Nanobody design against an archaeal DUF4443 domain-containing protein

Target sequence: MERLAESKVVSVTETGVQLSKLGKQSLHKLLRQLSIKKILPLPESDLVIGSAAMSIHVIGAYRPGMTGVPQRDEAIKAGAEGTITVAAMGRKLVIPPDNKNLAVLAPRENARLREGFEPSDKDLVVIGFGKDSSRALAGALAAVLSLQER

Starting nanobody, numbered sequentially along the chain, as is the target: QVKLEESGGGLVQAGGSLRLSCAASERTSNAVLMAWFRQAPGAEREFVAVILHLGGVQYYADSVKGRFTISRDNAKVTVYLQMNNLKREDTAVYFCAVLQPDPSEVTVPLESYWGQGTQVTVSS

Backbone model:
């Protein structure tokens, strides 16, 4: 059962476990190409009340002058309600362009992101939100892909 | 269960073009990303291009930027890879993939489906 359910990579291999392993390795290569370190759900988020939220840790993606608006625009095209872009500046998590301190705006979310991701200076955390987890994740991924087009 | 089938591979001279297609057996998927990977003999499978299922945002490996274009058919679950100015280094088996949400996964909440691959051979 599990072998068939996880046989998502096409191969002449004997077991679905081997096919699933190859698929996961390839997925991780894609994530590395996008500089994605980790993806976490944010259930019952204080930042996005009434919406499902999915967060993506992107290594080293902060650039001066970021607003988060292009990311939000792409997320909406992908079916999300929007995104929130969080930047790690030293030990602080801030929301560009005003760089308001997340620890002041949403202390619980700040703690969750610090603990879950441990972002380094200049990292981003992109939070997609929408009516369900699928749309939230699609929005967050759209935002991350938009960072690569620059 | 989504099954993917690649087509359009073959033998082509360097500088030529090919268009790969990947069709899903079923129309209804919660796909988020569609991608192409390739694997040359003796090498690890490597990323080529990715496109959002909706919205059309694209991302390419550096080795193919400006030469390859990923696209999709809005009416079908079909993804394409237009490959121009092909080089001998592009010789590989090309695999398509569809990624969809899997909220039961803790560290990477994505599930992937892969095709059988199609051979592309670029000769001098």
């Amino acid at each position: 059962m599990e072998r068939l359910a996880e046989s998502k990579v096409v191969s002449v291999t004997e077991t679905g476990v081997q096919l699933s392993k190859l698929g996961k390795q390839s997925l991780h290569k894609l994530l590395r190409q996008l500089s994605i370190k980790k993806i976490l759900p944010l259930p019952e988020s204080d930042l996005v009340i009434g919406s499902a939220a999915m967060s993506i840790h992107v290594i080293g993606a902060y650039r001066p002058g970021m607003t988060g608006v292009p990311q939000r625009d792409e997320a909406i095209k992908a079916g999300a309600e929007g995104t929130i872009t969080v930047a790690a500046m030293g030990r602080k998590l801030v929301i560009p362009p005003d760089n308001k301190n997340l620890a002041v705006l949403a202390p619980r979310e700040n703690a969750r992101l610090r603990e879950g991701f441990e972002p380094s200076d200049k990292d981003l955390v992109v939070i997609g939100f929408g009516k369900d987890s699928s749309r939230a994740l699609a929005g967050a991924l759209a935002a991350v892909l938009s960072l690569q087009e620059r | 269960q989504v099954k993917l089938e690649e087509s359009g591979g073959g033998l082509v001279q360097a500088g030529g073009s090919l268009r790969l297609s990947c069709a899903a057996s079923e129309r209804t998927s919660n796909a988020v990303l569609m991608a192409w990977f390739r694997q040359a003999p003796g090498a690890e499978r490597e990323f080529v291009a990715v496109i959002l299922h909706l919205g059309g945002v694209q991302y390419y490996a550096d080795s193919v930027k400006g030469r390859f274009t990923i696209s999709r058919d809005n009416a079908k679950v079909t993804v394409y890879l237009q490959m121009n100015n092909l080089k001998r280094e592009d010789t590989a088996v090309y695999f398509c993939a569809v990624l969809q949400p899997d909220p039961s996964e803790v560290t990477v909440p994505l599930e992937s489906y892969w095709g059988q691959g199609t051979q592309v051979t670029v000769s001098s």

Nothing here was measured: all structures and outcomes are computational predictions.

1. L99F+L110S+Y113E alters the binder's CDR3, where L99 touches target L27, L110 touches target L27 and L137, and Y113 grazes target K8. The variant ranks far worse than the start and is dropped. The binder shifts, and F99 reaches target L27 and L30, but S110 and E113 hold no lasting contact. Losing a leucine from a hydrophobic patch is a plausible cost, though the mutations cannot be separated.

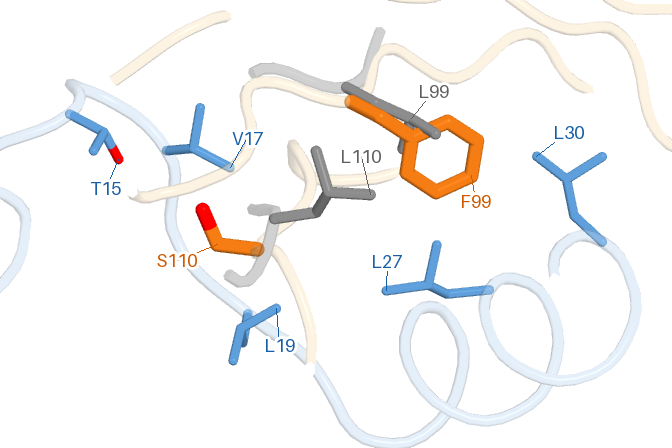
Binder mutations L110S and L99F near target L19, L27 and L30, with the old binder overlaid on the new pose, old side chains gray, new ones orange and target residues blue. Only one of the repeated predictions is pictured each time, with dashes for its possible hydrogen bonds; a bond that most other predictions lack is treated as absent in the text.

2. Y113W enlarges the CDR3 aromatic that grazes target K8. The ranking hardly moves, so Y113 stays. Although the binder settles differently, W113 finds no stable partner, suggesting that this position contributes little.

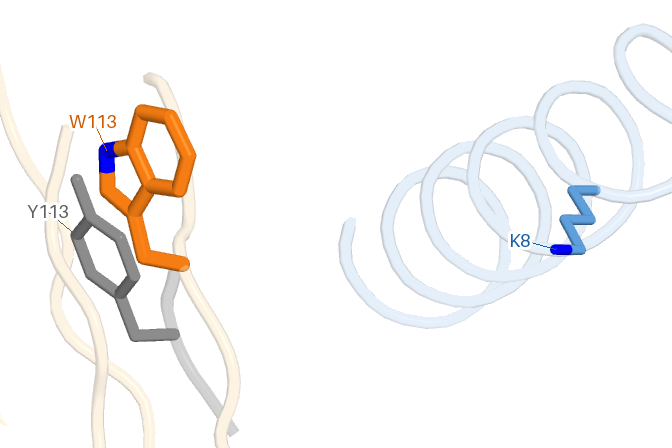
Binder mutation Y113W beside target K8.

3. P109V replaces a CDR3 proline resting on target I39 and M54. This is predicted to weaken binding and is not kept. V109 loses those contacts, the binder moves, and its V108 leaves target L31. Valine is also nonpolar, so the missing ingredient may be proline's ring, which restricts the backbone.

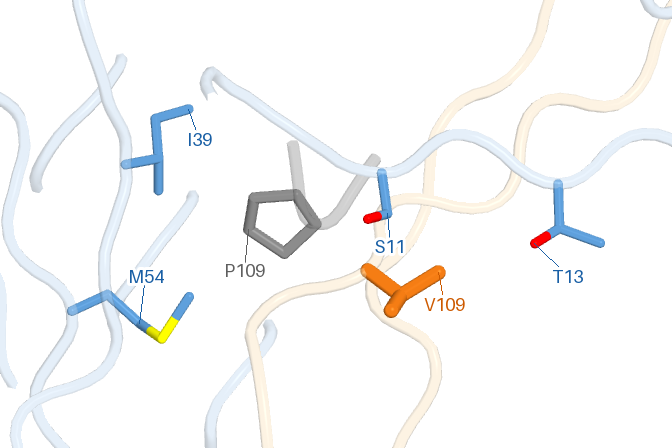
Binder mutation P109V with target I39 and M54.

4. L52I changes a CDR2 leucine lying against target A142 and L145. The variant comes out ahead in the prediction and becomes the working design. In an adjusted pose, I52 keeps both partners and adds target A78 and L141. Isoleucine branches closer to the backbone, a shape that probably fits this hydrophobic surface between helices better.

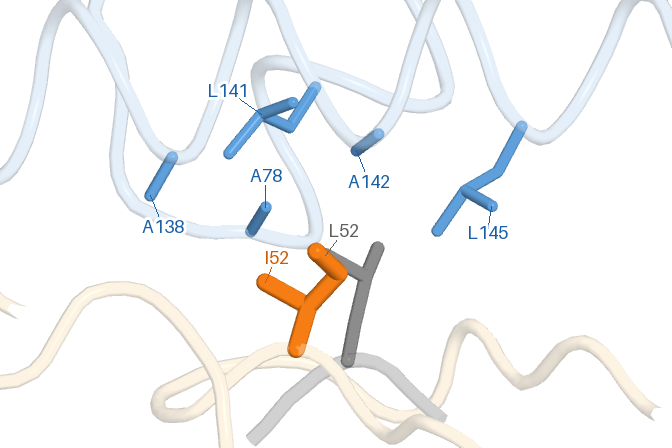
Binder mutation L52I among target A78, L141, A142 and L145.

5. V57S puts a small polar residue in CDR2, where valine now touches target A142 and L145. It is expected to be a stronger binder, and S57 joins I52 in the working design. The serine gives up those nonpolar contacts and hydrogen bonds to target E74. A hydroxyl likely suits a position within reach of a carboxylate better than valine's methyl groups do.

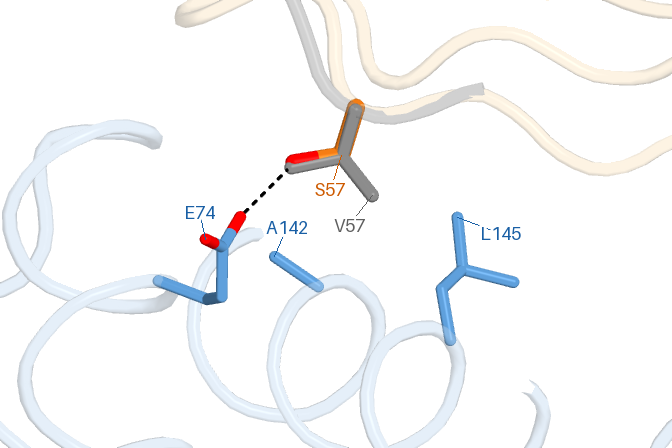
Binder mutation V57S with target E74, A142 and L145.

6. Q58T+T107D+L110E spans two binder loops. In CDR2, Q58 brushes target L145 and E149; in CDR3, T107 makes a backbone hydrogen bond with target I39, and L110 touches target L27 and L137. The variant falls far behind in the prediction and is discarded. T58 only skims target L145, while D107 and E110 form salt bridges with target K38 and K24, respectively. These apparently cannot make up for the lost backbone bond and leucine contacts.

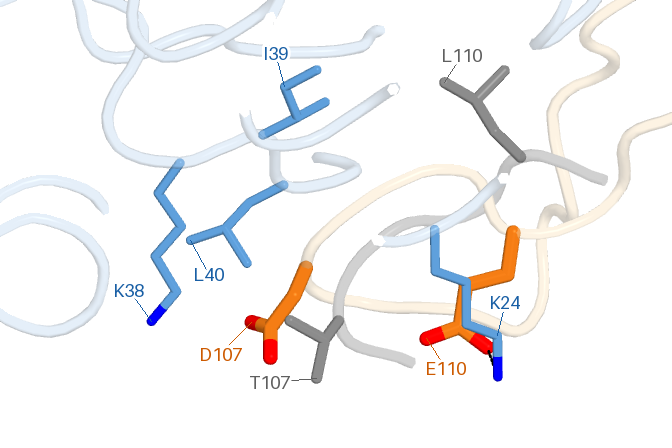
Binder mutations L110E and T107D near target K24, K38 and I39, with the old binder overlaid on the new pose.

7. Q58T+T107D+S112A repeats the mutations at binder Q58, near target L145 and E149, and T107, bonded to target I39, and changes CDR3's S112, which grazes target G23. It ranks level with the working design and is not adopted. D107 pairs with target K38 while keeping the backbone bond, and A112 makes no persistent contact. The comparison points to L110E as the likely main liability in variant 6.

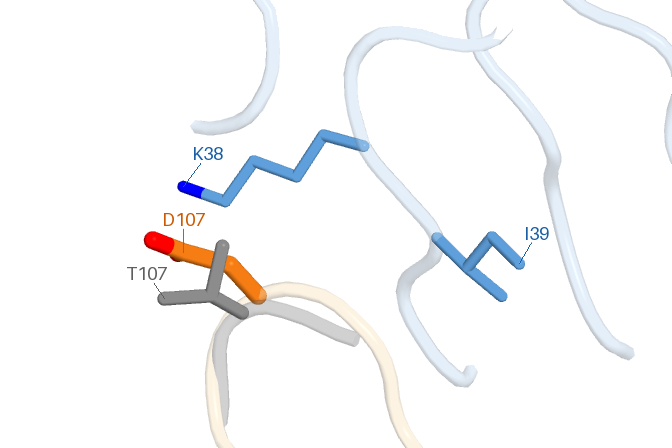
Binder mutation T107D with target K38 and I39.

8. Q58T alone tests the binder glutamine that brushes target L145 and E149. Predicted binding is essentially unchanged, and Q58 remains. T58 only skims target L145, so neither side chain seems to carry much of the interface.

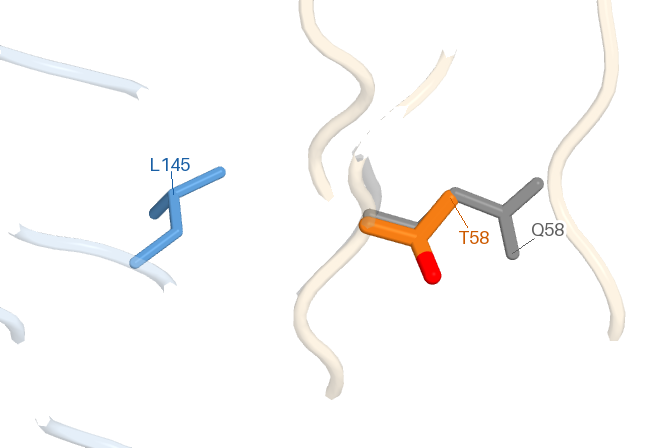
Binder mutation Q58T beside target L145.

9. L110W enlarges the CDR3 leucine that touches target L27 and L137. By the model, this variant is less likely to bind, so L110 stays. W110 lies against target L31 and I39 instead, and the displaced binder loses links to target K24, K29 and Q33. Hydrophobicity alone seems insufficient here; leucine's size and shape probably matter too.

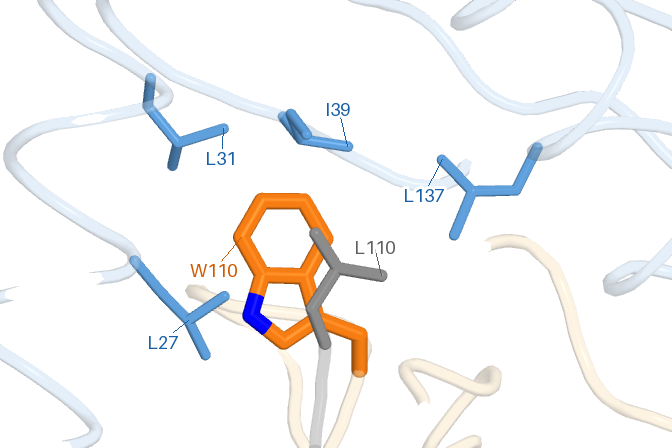
Binder mutation L110W among target L27, L31, I39 and L137.

10. V32I+L54N+T107D changes each of the binder's CDRs. V32 touches target S134, L137, A138 and L141, L54 touches target A78, and T107 has its backbone bond to target I39. The variant ranks better, and all three mutations enter the working design. I32 rests on target L137 and A138, N54 stays against A78, and D107 adds the K38 salt bridge while retaining the backbone bond. Binder Y59 also gains a hydrogen bond to target Q33. The charge pair may help, but variant 7 had it without benefit, and no single mutation can take the credit.

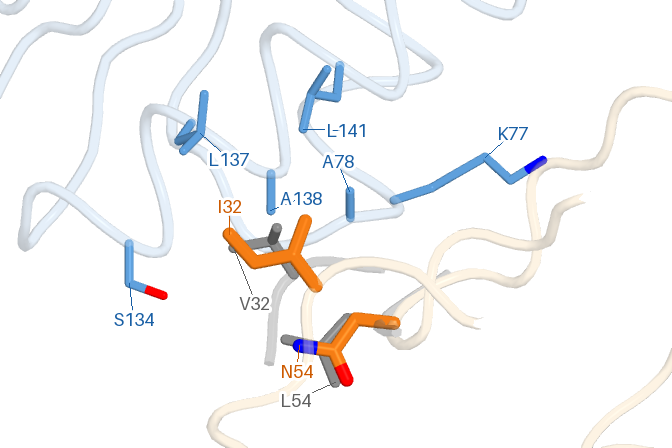
Binder mutations V32I and L54N near target A78, L137 and A138.

11. S112R puts a long, positive side chain in CDR3, where serine lightly meets target G23 and K24. It is predicted to weaken binding sharply and is dropped. R112 presses against target G23, K24 and L27, while binder R45 loses target L22 and binder Y59 loses its hydrogen bond to Q33. Crowding and repulsion from the target lysine may outweigh the added contact.

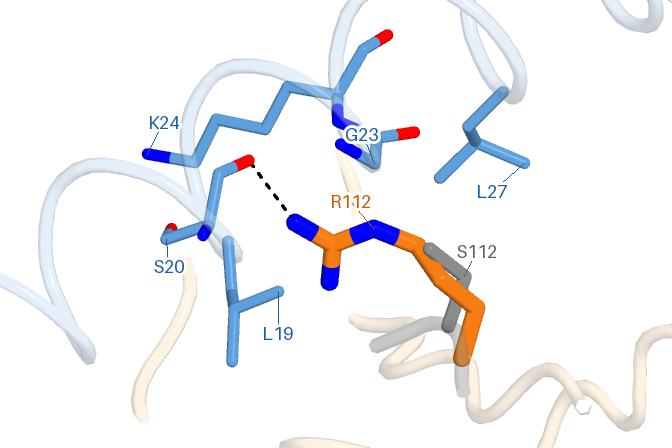
Binder mutation S112R with target G23, K24 and L27.

12. S29D adds a negative charge at a CDR1 position with no regular target partner. The prediction is about the same, and S29 is retained. D29 also stays clear of the target, which probably explains the indifference.

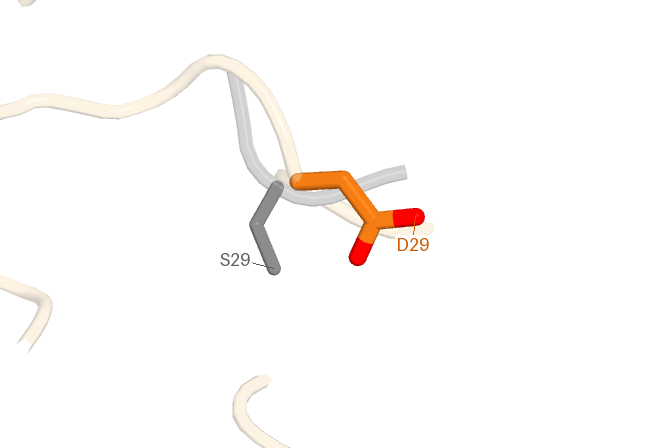
Binder mutation S29D, with no target residue close enough to be drawn.

13. P101V+E105Y+P109D reworks CDR3, where P101 touches target S134, E105 grazes target K24, and P109 rests on target I39. The variant is expected to be a much weaker binder and is set aside. V101 reaches target L137, but Y105 and D109 find no lasting partners. Binder D107 loses its backbone bond to target I39, and V108 leaves target L31. Removing both prolines may loosen the loop, though individual effects are unresolved.

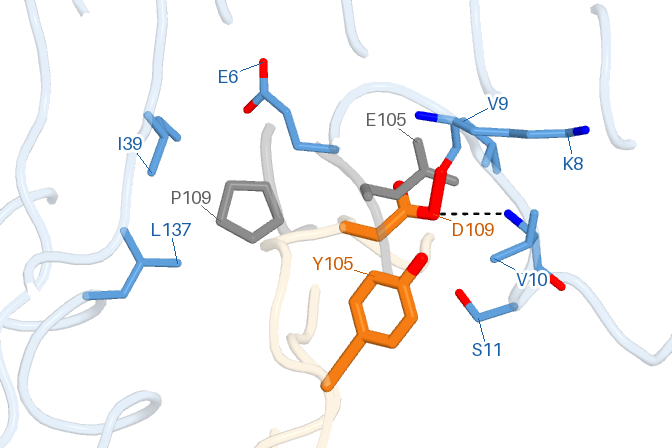
Binder mutations P109D and E105Y near target K8, I39 and L137.

14. Q58T returns in the updated working design, where binder Q58 still brushes target L145 and E149. It comes out neither ahead nor behind and is not kept. T58 makes the same faint contacts, again suggesting a peripheral position.

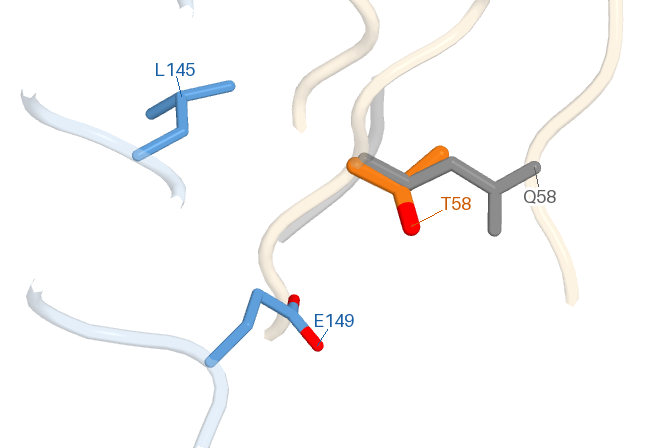
Binder mutation Q58T beside target L145 and E149.

15. P109T introduces a small polar residue for the CDR3 proline on target I39. It ranks worse, so the proline stays. T109 makes no sustained contact, and as the binder moves, its V108 slides from target L31 to I39 and M54. Binder D107's backbone bond and L110's contact with target L137 also disappear, consistent with proline positioning its neighbors.

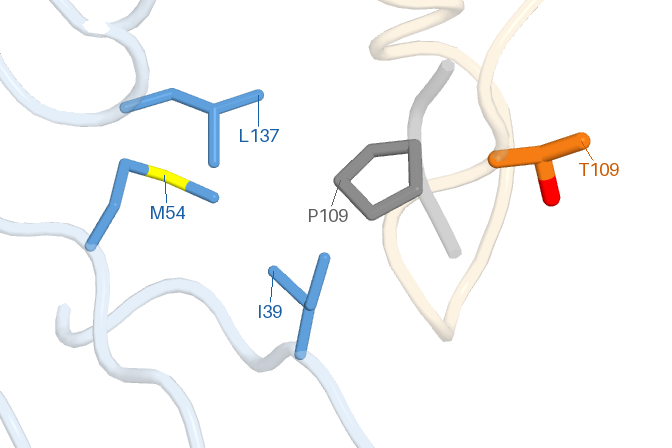
Binder mutation P109T with target I39, M54 and L137.

16. P109D, now alone, puts an acid in place of that binder proline on target I39. The model finds it less likely to bind, and it is discarded. D109 forms a salt bridge with target K24, but binder D107's backbone bond and V108's contact with target L31 are lost. Valine, threonine and aspartate all disturb this stretch, which suggests that proline's geometry is what counts.

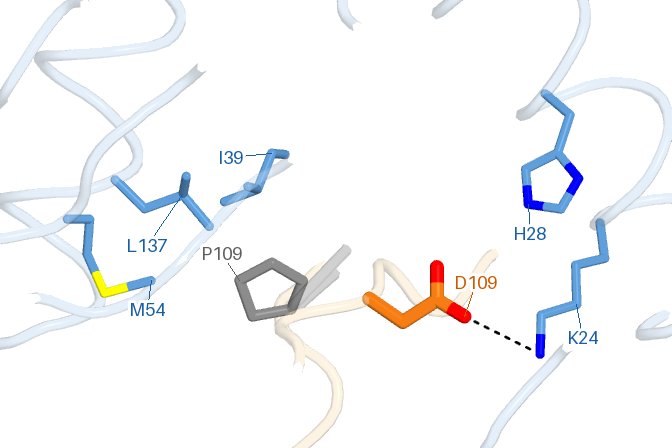
Binder mutation P109D with target K24, I39 and M54.

The best design overall is variant 10, carrying V32I+L52I+L54N+V57S+T107D. It ranks far better than the start, and its interface is predicted with confidence.

Final sequence: QVKLEESGGGLVQAGGSLRLSCAASERTSNAILMAWFRQAPGAEREFVAVIIHNGGSQYYADSVKGRFTISRDNAKVTVYLQMNNLKREDTAVYFCAVLQPDPSEVDVPLESYWGQGTQVTVSS

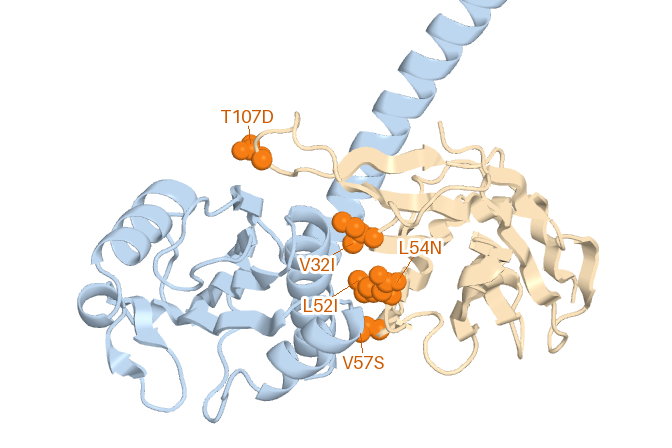
The final complex, with the target pale blue, the binder pale orange and side chains that differ from the start as orange spheres.

For this target, the predictions favor well-fitted nonpolar side chains against its helices. Binder I52 covers target L141, A142 and L145, and I32 meets L137 and A138. In CDR3, L99, V108 and L110 rest on target L27, L31 and L137, respectively. Binder aromatics F37, F47, Y59 and W114 line the target helix running from G23 to L34, although they were never varied.

Around these contacts, the predictions favor a small hydrogen-bonding residue at binder position 57, facing target E74, and proline at 109, which appears to support the backbone bond from binder 107 to target I39. Aspartate at 107 pairs with target K38, but its own benefit is unproven. The substitutions tried alone at binder positions 29, 58 and 113 make little difference.

The predictions argue against replacing binder P109, putting a polar or bulky residue at 110, or placing arginine at 112 beside target K24. New salt bridges do not appear to repay the loss of CDR3's close fit.